Target, the HTH merR-type domain-containing protein from Bacteria: MKDNPINTEKPMFPISVIADILNVHPRTLRIYDEEKILSPKRTPKNRRLYSLNDIEKGKFIQFLTKNNGVNLAGIKIIIKLLKKLKVSPENYINIVATK

Starting binder, a nanobody (VHH), with residues numbered sequentially along the chain as in the target: QVQLVETGGGLVQAGGSLRLSCAASGSTSGILAMGWFRQAPGKEREFVATITFSRGRTYYADSVKGRFTISRDNGKNMVYLQMHSLKPEDTAIYYCAALGLNPSNGGRVVLYWGQGTQVTVSS

Backbone model:
Amino acid sequence: MKDNPINTEKPMFPISVIADILNVHPRTLRIYDEEKILSPKRTPKNRRLYSLNDIEKGKFIQFLTKNNGVNLAGIKIIIKLLKKLKVSPENYINIVATK
Amino acid sequence: QVQLVETGGGLVQAGGSLRLSCAASGSTSGILAMGWFRQAPGKEREFVATITFSRGRTYYADSVKGRFTISRDNGKNMVYLQMHSLKPEDTAIYYCAALGLNPSNGGRVVLYWGQGTQVTVSS
């Protein structure tokens, strides 16, 4: 998990890059941070920097909102439960989706 | 797997220019973005610039905005970083990076790195 060169928790990407990748407006990501659904680390200059795990969380949140109509309170509960089950963010969709 | 090969680094005087190139090969169909990070001695690797593959949008760190331009060959997995007005603080190893989805691992987000190329700016 922490081996060189990749650390999935290392903050790396500015908000605008992540917004483009997730196909959302940067304001959406700011709202997710304000609601504590997806809170990236900050630089000393107070700029948001997103990790690979943050991207995986973003993908999952879009899955919940767009496909399943889950509101923000519901998203918080689902993520809290997944954390208690020690599920890594890249596996969230696999755990929640039916096959 | 994606392999990244950087070229174009070297020694240049302050105020000068360099152009870095990065070629991606292998399983490139899942690449979402390519870009550049840099690492100066004793510092953390930091974001420099990226270009997204879906819409071709470009993004820059504040420290390089207006001086560096990232571009991509149309339809190819070649990315360029044109650097102008170089300063001694731009001295670093520059790494090409590709952000993609790994289809063999459920579409998990993966970050690929090149070997890096040294850029040295003398005063």
């Amino acid at each position: 998990m922490k081996d060189n060169p990749i650390n999935t928790e290392k903050p790396m990407f500015p908000i605008s890059v992540i917004a483009d990748i997730l196909n959302v407006h940067p304001r959406t990501l700011r709202i997710y941070d304000e609601e504590k659904i997806l809170s990236p680390k900050r630089t000393p200059k107070n700029r948001r920097l997103y990790s690979l795990n943050d991207i995986e969380k973003g993908k999952f949140i879009q899955f919940l909102t767009k496909n399943n109509g889950v509101n923000l309170a519901g998203i918080k509960i689902i993520i809290k439960l997944l954390k208690k089950l020690k599920v890594s963010p890249e596996n969230y969709i696999n755990i929640v989706a039916t096959k | 797997q994606v392999q990244l090969v950087e070229t174009g680094g070297g020694l240049v005087q302050a105020g000068g220019s360099l152009r870095l190139s990065c070629a991606a090969s292998g399983s490139t169909s899942g690449i979402l973005a390519m870009g550049w990070f840099r690492q100066a001695p004793g510092k953390e690797r930091e974001f420099v610039a990226t270009i997204t593959f879906s819409r071709g949008r470009t993004y820059y760190a504040d420290s390089v905005k207006g001086r560096f331009t990232i571009s991509r060959d149309n339809g190819k997995n070649m990315v360029y970083l044109q650097m102008h007005s170089l300063k001694p603080e731009d001295t670093a190893i520059y790494y090409c990076a590709a952000l993609g989805l790994n289809p063999s691992n459920g579409g998990r987000v993966v970050l690929y790195w090149g070997q890096g190329t040294q850029v040295t700016v003398s005063s």

Everything said here about structure and binding comes from computation; none of it has been measured in an experiment.

## Design 1: V109T

The V109T change is predicted to be neutral for binding. Binder residue V109 sits in CDR3, where its side chain rests against target residues I55 and E56 and its backbone hydrogen-bonds to E56. T109 keeps the backbone bond and the contact with I55, and its side chain adds hydrogen bonds to E56 and K59. Elsewhere, binder W113 picks up a contact with target N4. Threonine is close to valine in size but more polar, so the new hydrogen bonds may simply offset some lost nonpolar contact. The substitution is not carried forward, and the starting binder remains the best design so far.

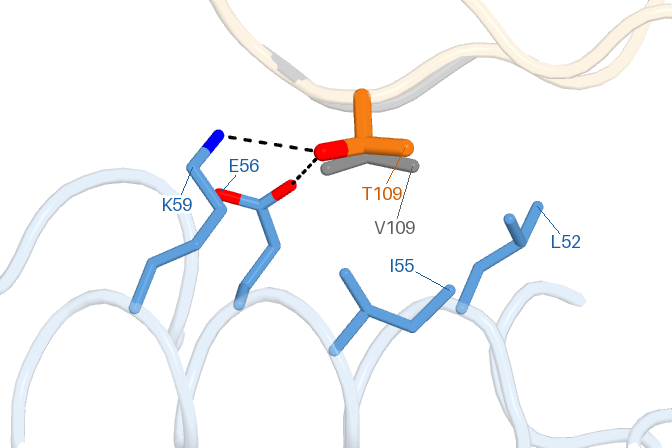
Close-up of V109T with target residues L52, I55, E56 and K59; the old side chain is gray, the new one orange and the target's residues blue. Dashes in these pictures mark polar contacts in a single prediction; some don't hold up in repeat predictions, and the text doesn't count them.

## Design 2: L32I, Y59T, L101D, V109R

L32I, Y59T, L101D and V109R together — predicted call: much worse. In the best design so far, L32 (CDR1) lies against target I21, and Y59 (CDR2) covers S16, V17 and D20 while hydrogen-bonding to D20. L101 (CDR3) only grazes K59, and V109 makes the contacts with I55 and E56 described above. With all four changed, the model settles on no reliable placement, so no new contacts can be read. One plausible factor is that V109R puts a positive charge near K59, which is also positive, but the four substitutions were not separated. None is kept.

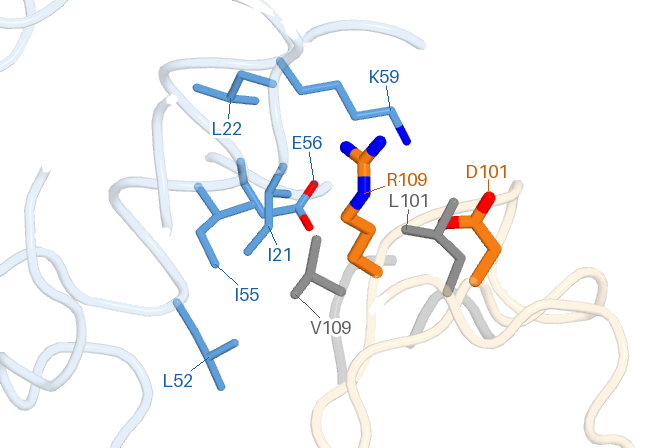
Close-up of V109R and L101D with target residues I21, L22, L52, I55, E56 and K59.

## Design 3: S54D, L99F, N102D, V109W

Carrying S54D, L99F, N102D and V109W, the binder is predicted to attach to the target far less firmly. S54 (CDR2) sits at the edge of target D20, with only slight contact. L99 (CDR3) fills in against I21 and I55, beside V109, while N102, also in CDR3, has no steady contact with the target. Again the model gives no dependable arrangement for the new residues. Two much larger aromatic side chains, at 99 and 109, may be too bulky for this nonpolar patch, and S54D also sets a negative charge near the negative D20. Which change matters most cannot be told. All four are dropped.

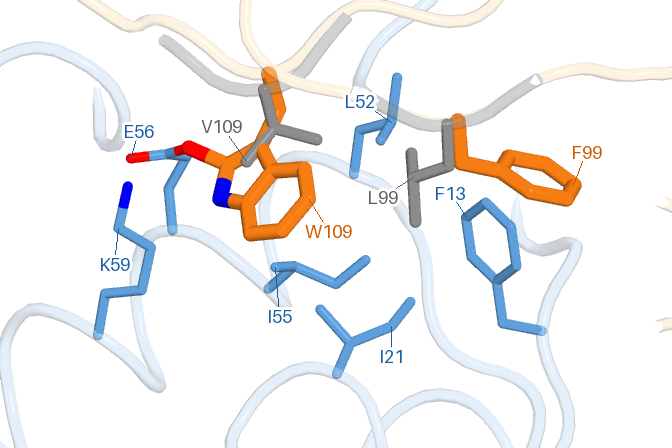
Close-up of V109W and L99F with target residues F13, I21, L52, I55, E56 and K59.

## Design 4: R57N

R57N and its predicted consequence for complex formation with the target: a gain. R57 lies in CDR2 and has little more than a glancing contact with target D20. The shorter N57 hydrogen-bonds to D20, and V109 in CDR3 gains a contact with K59. Asparagine is uncharged but polar, which fits a defined hydrogen bond to an acidic partner; the likely reason for the gain is that this bond replaces a loose contact. Because the substitution was made alone, the predicted gain belongs to it. R57N is carried forward, and this becomes the best design so far.

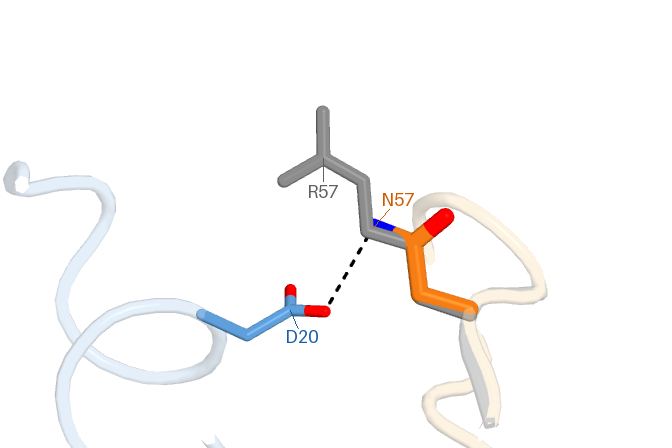
Close-up of R57N with target residue D20.

## Design 5: L32R, T52H, V109F, L111V

Introduced into this binder, the set L32R, T52H, V109F and L111V is predicted to be a neutral change for binding. L32, now making only slight contact with I21, becomes an arginine with no steady target contact. T52 (CDR2) hydrogen-bonds to D20 and rests against it; H52 keeps the contact but not the bond. F109 retains the backbone bond to E56 and reaches I21 as well as I55 and K59. In CDR3, V111 still covers M12, F13 and L52, as L111 did. Binder R55 loses a hydrogen bond to N23, while N57 and R108 gain contacts with D20 and E56. Gains and losses may cancel, though the set cannot show which substitution does what. The best design so far is unchanged.

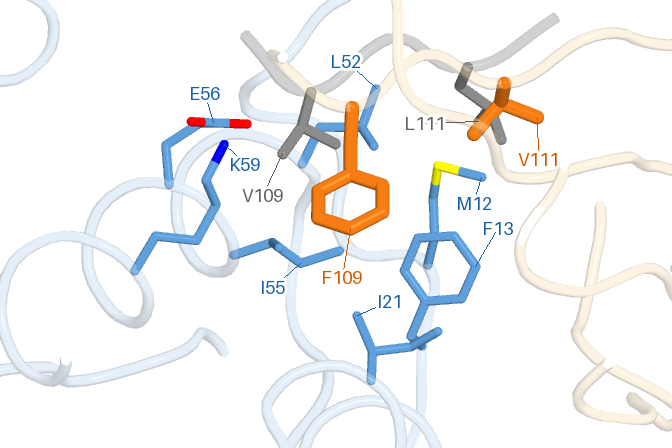
Close-up of V109F and L111V with target residues M12, F13, I21, L52, I55, E56 and K59.

## Design 6: T50N, R108G, V109S, L111F

The combined T50N, R108G, V109S and L111F change is predicted to hurt binding badly. T50 (CDR2) touches V17, and N50 still does. R108 (CDR3) lies against E90 and forms a salt bridge with it; G108 has no side chain to do either and makes only faint contact. S109 gives up the nonpolar contacts of V109 for hydrogen bonds to E56 and K59, while F111 keeps F13 and L52 but loses M12. The whole binder also shifts on the target, and framework residue F47 comes away from P14 and V17. Lost nonpolar contact is a reasonable suspect, but with four substitutions and a moved pose, no single cause can be named. None is kept.

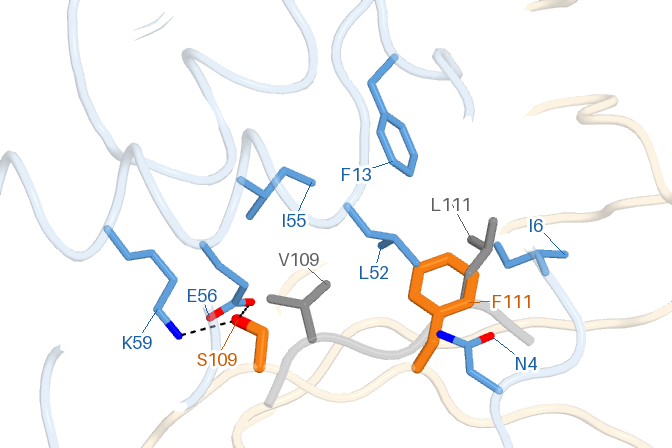
Close-up of V109S and L111F with target residues N4, I6, F13, L52, I55, E56 and K59.

## Design 7: T52V, R108A

T52V with R108A — predicted call: better. T52 hydrogen-bonds to D20 and rests against it. V52 loses that bond but lies against both D20 and I21. R108 gives up its salt bridge with E90, and A108 makes only slight contact with E56, K59 and E90. R55 also loses its hydrogen bond to N23. The contact list therefore shows more polar bonds lost than anything gained. A nonpolar side chain facing I21 offers one possible reason for the improvement, but the two substitutions were made together and the credit cannot be divided. Both are carried forward in the new best design so far.

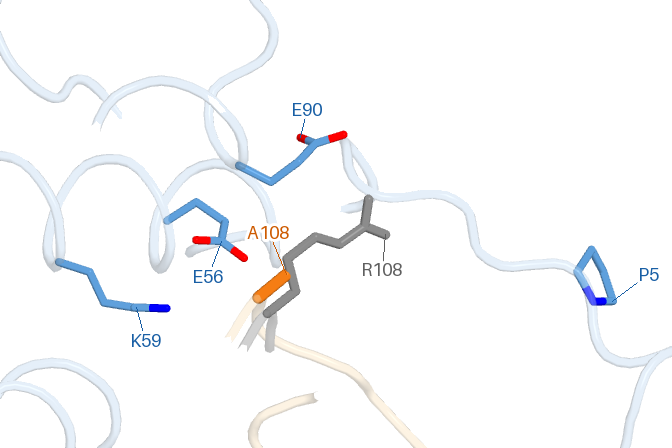
Close-up of R108A with target residues P5, E56, K59 and E90.

## Design 8: N105R

Carrying N105R, the binder is predicted to attach to the target with about equal firmness. N105 is in CDR3 and has no steady contact with the target at this stage. R105 forms a salt bridge with E90, as opposite charges readily do. Yet the added bridge brings no predicted benefit, and the contacts do not explain why. The substitution is left out, and N105 stays in the best design so far.

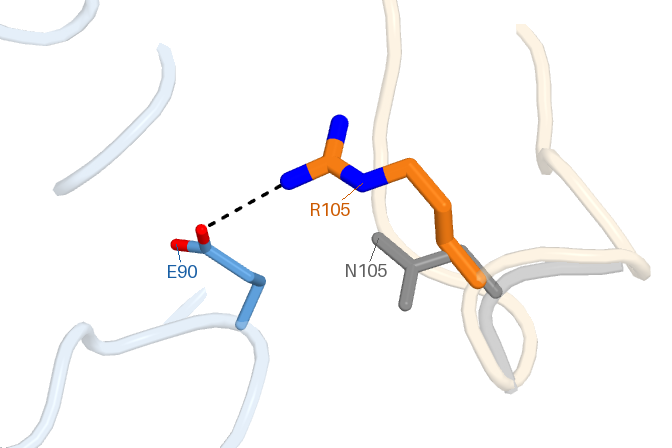
Close-up of N105R with target residue E90.

## Design 9: T50D, L99A

T50D plus L99A and their predicted consequence for complex formation with the target: a large loss. T50 rests against V17, and L99 fills space against I21 and I55. The model gives no trustworthy placement for either new residue, so their contacts are unknown. Alanine is much smaller than leucine and would leave less nonpolar surface for the two isoleucines, while aspartate puts a charge beside nonpolar V17. Either could contribute, and the pair does not show which dominates. Both are discarded.

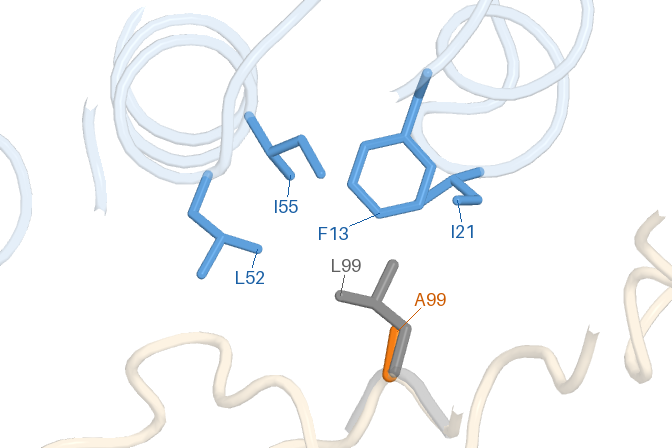
Close-up of L99A, with the variant laid onto the earlier design's pose, and target residues F13, I21, L52 and I55.

## Design 10: S54R

Introduced into this binder, S54R is predicted to be a roughly neutral change for binding. S54 makes slight contact with D20. The long R54 side chain hydrogen-bonds to the backbone of I21 and lies against N23. Its neighbor R55 gains a hydrogen bond to N23 but loses one to the backbone of D20. The likeliest reading is an exchange of polar contacts with little net effect. S54 is retained, and the best design so far stands.

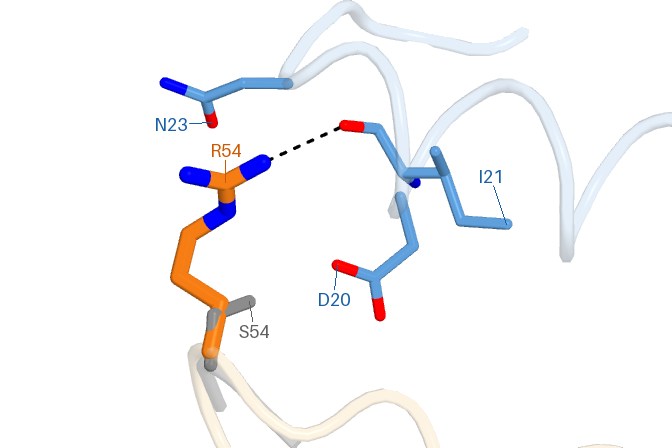
Close-up of S54R with target residues D20, I21 and N23.

## Design 11: L32K, L111Q

The L32K and L111Q change is predicted to hurt binding severely. K32 has no steady target contact, where L32 had a slight one with I21. L111 covers M12, F13 and L52; Q111 keeps L52, loses M12 and F13, and touches I6 instead. L99 also loses its contact with I21. Polar glutamine is probably a poor match for this nonpolar surface, although L32K may share the blame. Neither substitution is carried forward.

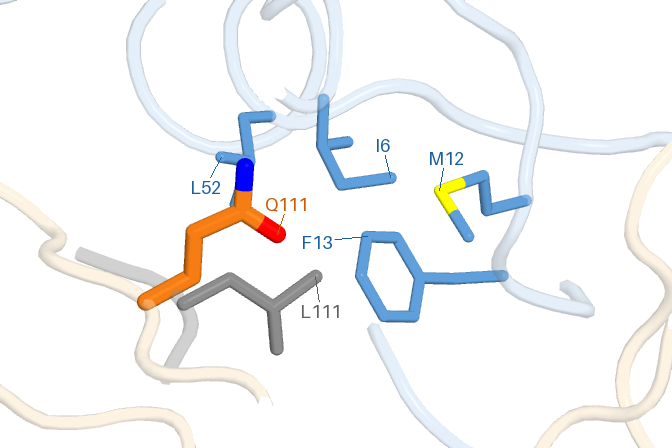
Close-up of L111Q with target residues I6, M12, F13 and L52.

## Design 12: V52I, L99H

V52I and L99H — predicted call: far worse. V52 touches D20 and I21, whereas I52 touches only D20. L99 lies against I21 and I55; H99 keeps I21, loses I55 and meets F13. V109 also drops its contact with K59. Histidine is more polar than leucine, so it may suit the isoleucine-lined site less well, but V52I cannot be cleared of a part in the loss. V52 and L99 both stay in the best design so far.

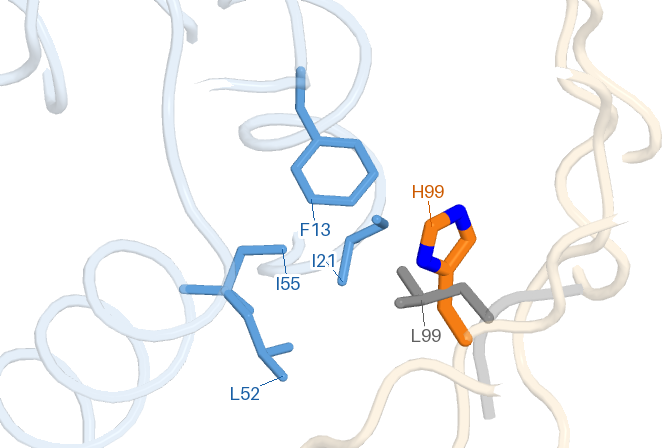
Close-up of L99H with target residues F13, I21, L52 and I55.

## Design 13: A33S, T58P, G107N, V110T

Carrying A33S, T58P, G107N and V110T, the binder is predicted to attach to the target more firmly. A33 (CDR1) had no steady contact, and S33 only grazes I21. Position 58 (CDR2) contacts nothing steadily before or after. In CDR3, G107 had a backbone hydrogen bond to K59; N107 lacks it, but its side chain rests against I93 and hydrogen-bonds to N94. T110 makes slight contact with I6. The unchanged N105 now hydrogen-bonds to N94 and the backbone of E90, and A108 lies against E90, though L111 loses F13. The new polar contacts around E90 and N94 may account for the gain, but no substitution was tested alone. All four are carried forward in the new best design so far.

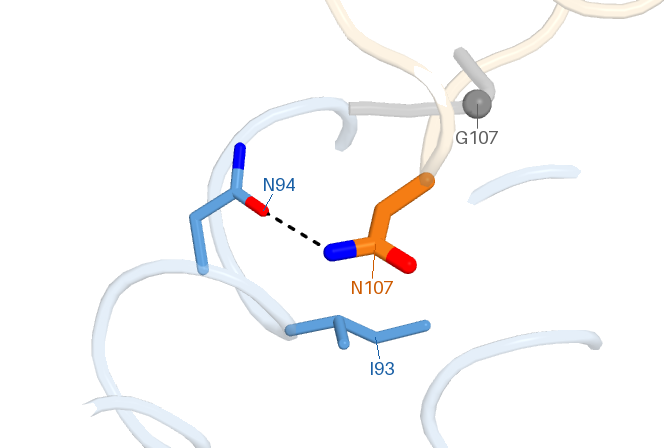
Close-up of G107N with target residues I93 and N94.

## Design 14: Y59F

Y59F and its predicted consequence for complex formation with the target: little or no difference. Y59 covers S16, V17 and D20 and hydrogen-bonds to D20. F59 keeps all three contacts but loses the bond, since phenylalanine has no hydroxyl group. As a single substitution, this suggests that the aromatic ring matters more here than the hydrogen bond. Y59 remains in the best design so far.

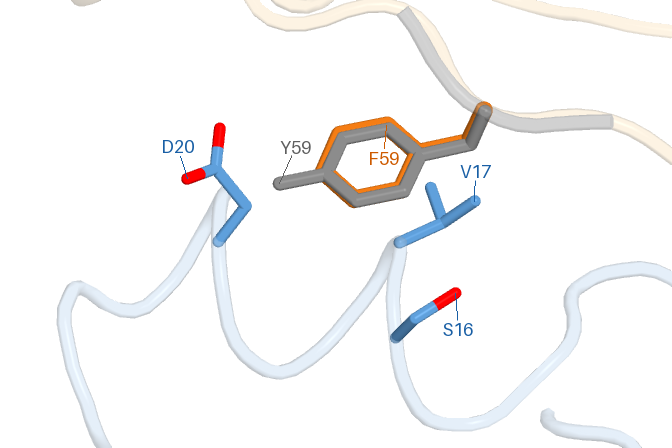
Close-up of Y59F with target residues S16, V17 and D20.

## Design 15: S33F, A108N

Introduced into this binder, S33F together with A108N is predicted to be a major setback for binding. S33 grazes I21, while the far larger F33 lies against F13, V17 and I21. N108 keeps A108's contact with E90. The binder shifts on the target, however, and N105 loses its hydrogen bonds to N94 and the backbone of E90, while R55 leaves N23. The bulk of F33 may force the shift, but A108N was changed at the same time. Neither is kept.

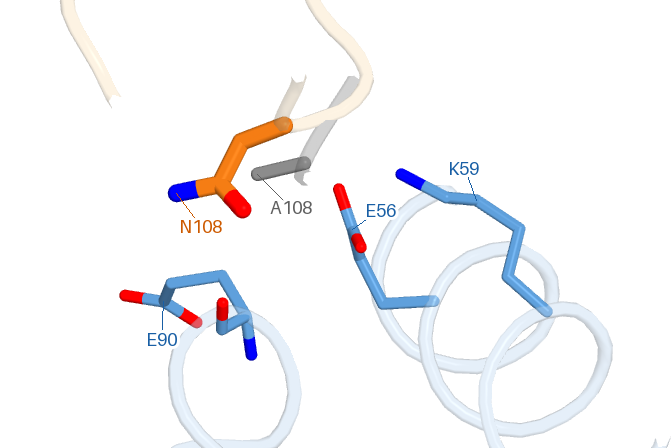
Close-up of A108N with target residues E56, K59 and E90.

## Design 16: Y59V, N105T, N107M, L111T

The joint Y59V, N105T, N107M and L111T change is predicted to hurt binding greatly. Y59 covers S16, V17 and D20. N105 hydrogen-bonds to N91, N94 and the backbone of E90, N107 reaches I93 and N94, and L111 rests against M12 and L52. The model finds no reliable placement for the replacements. Four contacting residues change at once, and valine lacks tyrosine's aromatic ring, but the loss cannot be assigned to one position. All four originals stay.

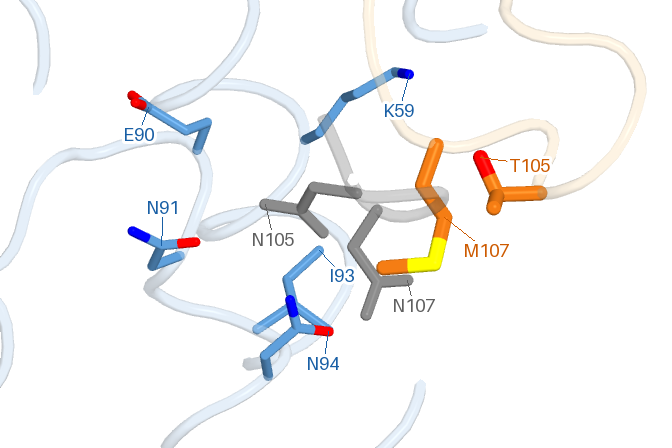
Close-up of N107M and N105T with target residues K59, E90, N91, I93 and N94.

## Design 17: V52T, N102D

V52T with N102D — predicted call: worse. T52 regains a hydrogen bond to D20 but gives up V52's contact with I21. Position 102 has no steady target contact as either asparagine or aspartate, and N107 gains a backbone hydrogen bond to K59. Less nonpolar contact with I21 may outweigh the added bonds, though N102D could also contribute. Neither substitution is carried forward.

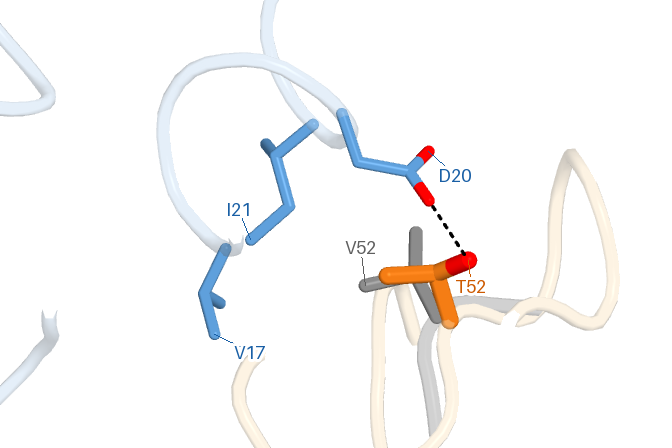
Close-up of V52T with target residues V17, D20 and I21.

## The overall best design

The best design overall is the one reached with A33S, T58P, G107N and V110T, which also carries R57N, T52V and R108A. It is predicted to bind far better than the starting binder: QVQLVETGGGLVQAGGSLRLSCAASGSTSGILSMGWFRQAPGKEREFVATIVFSRGNPYYADSVKGRFTISRDNGKNMVYLQMHSLKPEDTAIYYCAALGLNPSNGNAVTLYWGQGTQVTVSS

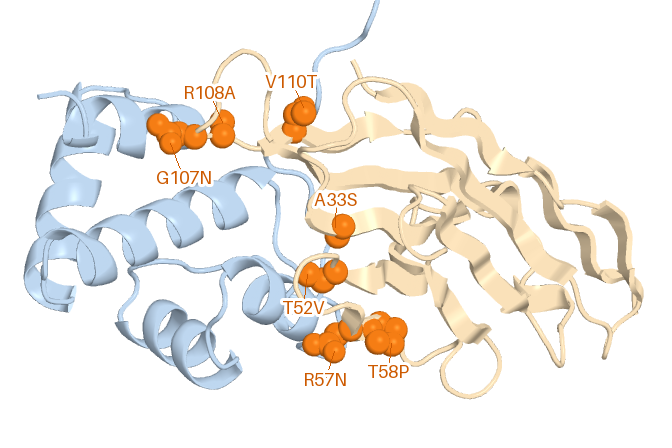
The whole final complex, with the target pale blue, the binder pale orange, and the side chains that differ from the start shown as orange spheres.

## What this target wants from a binder

The predictions favor a nonpolar core with polar contacts around it. L99 faces target I21 and I55, and L111 faces M12 and L52. Keeping leucine at both is the safer choice: F, A and H at 99, and F, Q and T at 111, all appear in designs with large predicted losses, although always alongside other substitutions. Valine at 111 is tolerated within a neutral set. V109 suits the area around E56 and K59; threonine alone is neutral there, while arginine, tryptophan and serine appear only in losing combinations.

In CDR2, position 59 favors an aromatic side chain against S16, V17 and D20, and its hydrogen bond looks dispensable. N57, which hydrogen-bonds to D20, has the clearest support because it was tested alone. Valine at 52 fits beside D20 and I21, but both the gain on introducing it and the loss on reverting it came with a second change.

Near E90 and N94, the favored design has asparagine at 105 and 107 and a small alanine at 108. Their separate contributions are unknown, and added charge is no sure benefit: R105 formed a salt bridge with E90 without a predicted gain. The framework contacts, F37 with M12 and F13, F47 with P14 and V17, E44 with K10, and D62 with R47, were never substituted, so keeping them is prudent rather than proven.

The predictions advise against polar or undersized replacements in the leucine core, and against bulk at position 33, where phenylalanine came with a shifted pose. They also caution against counting hydrogen bonds alone, since several designs gained them without any predicted improvement.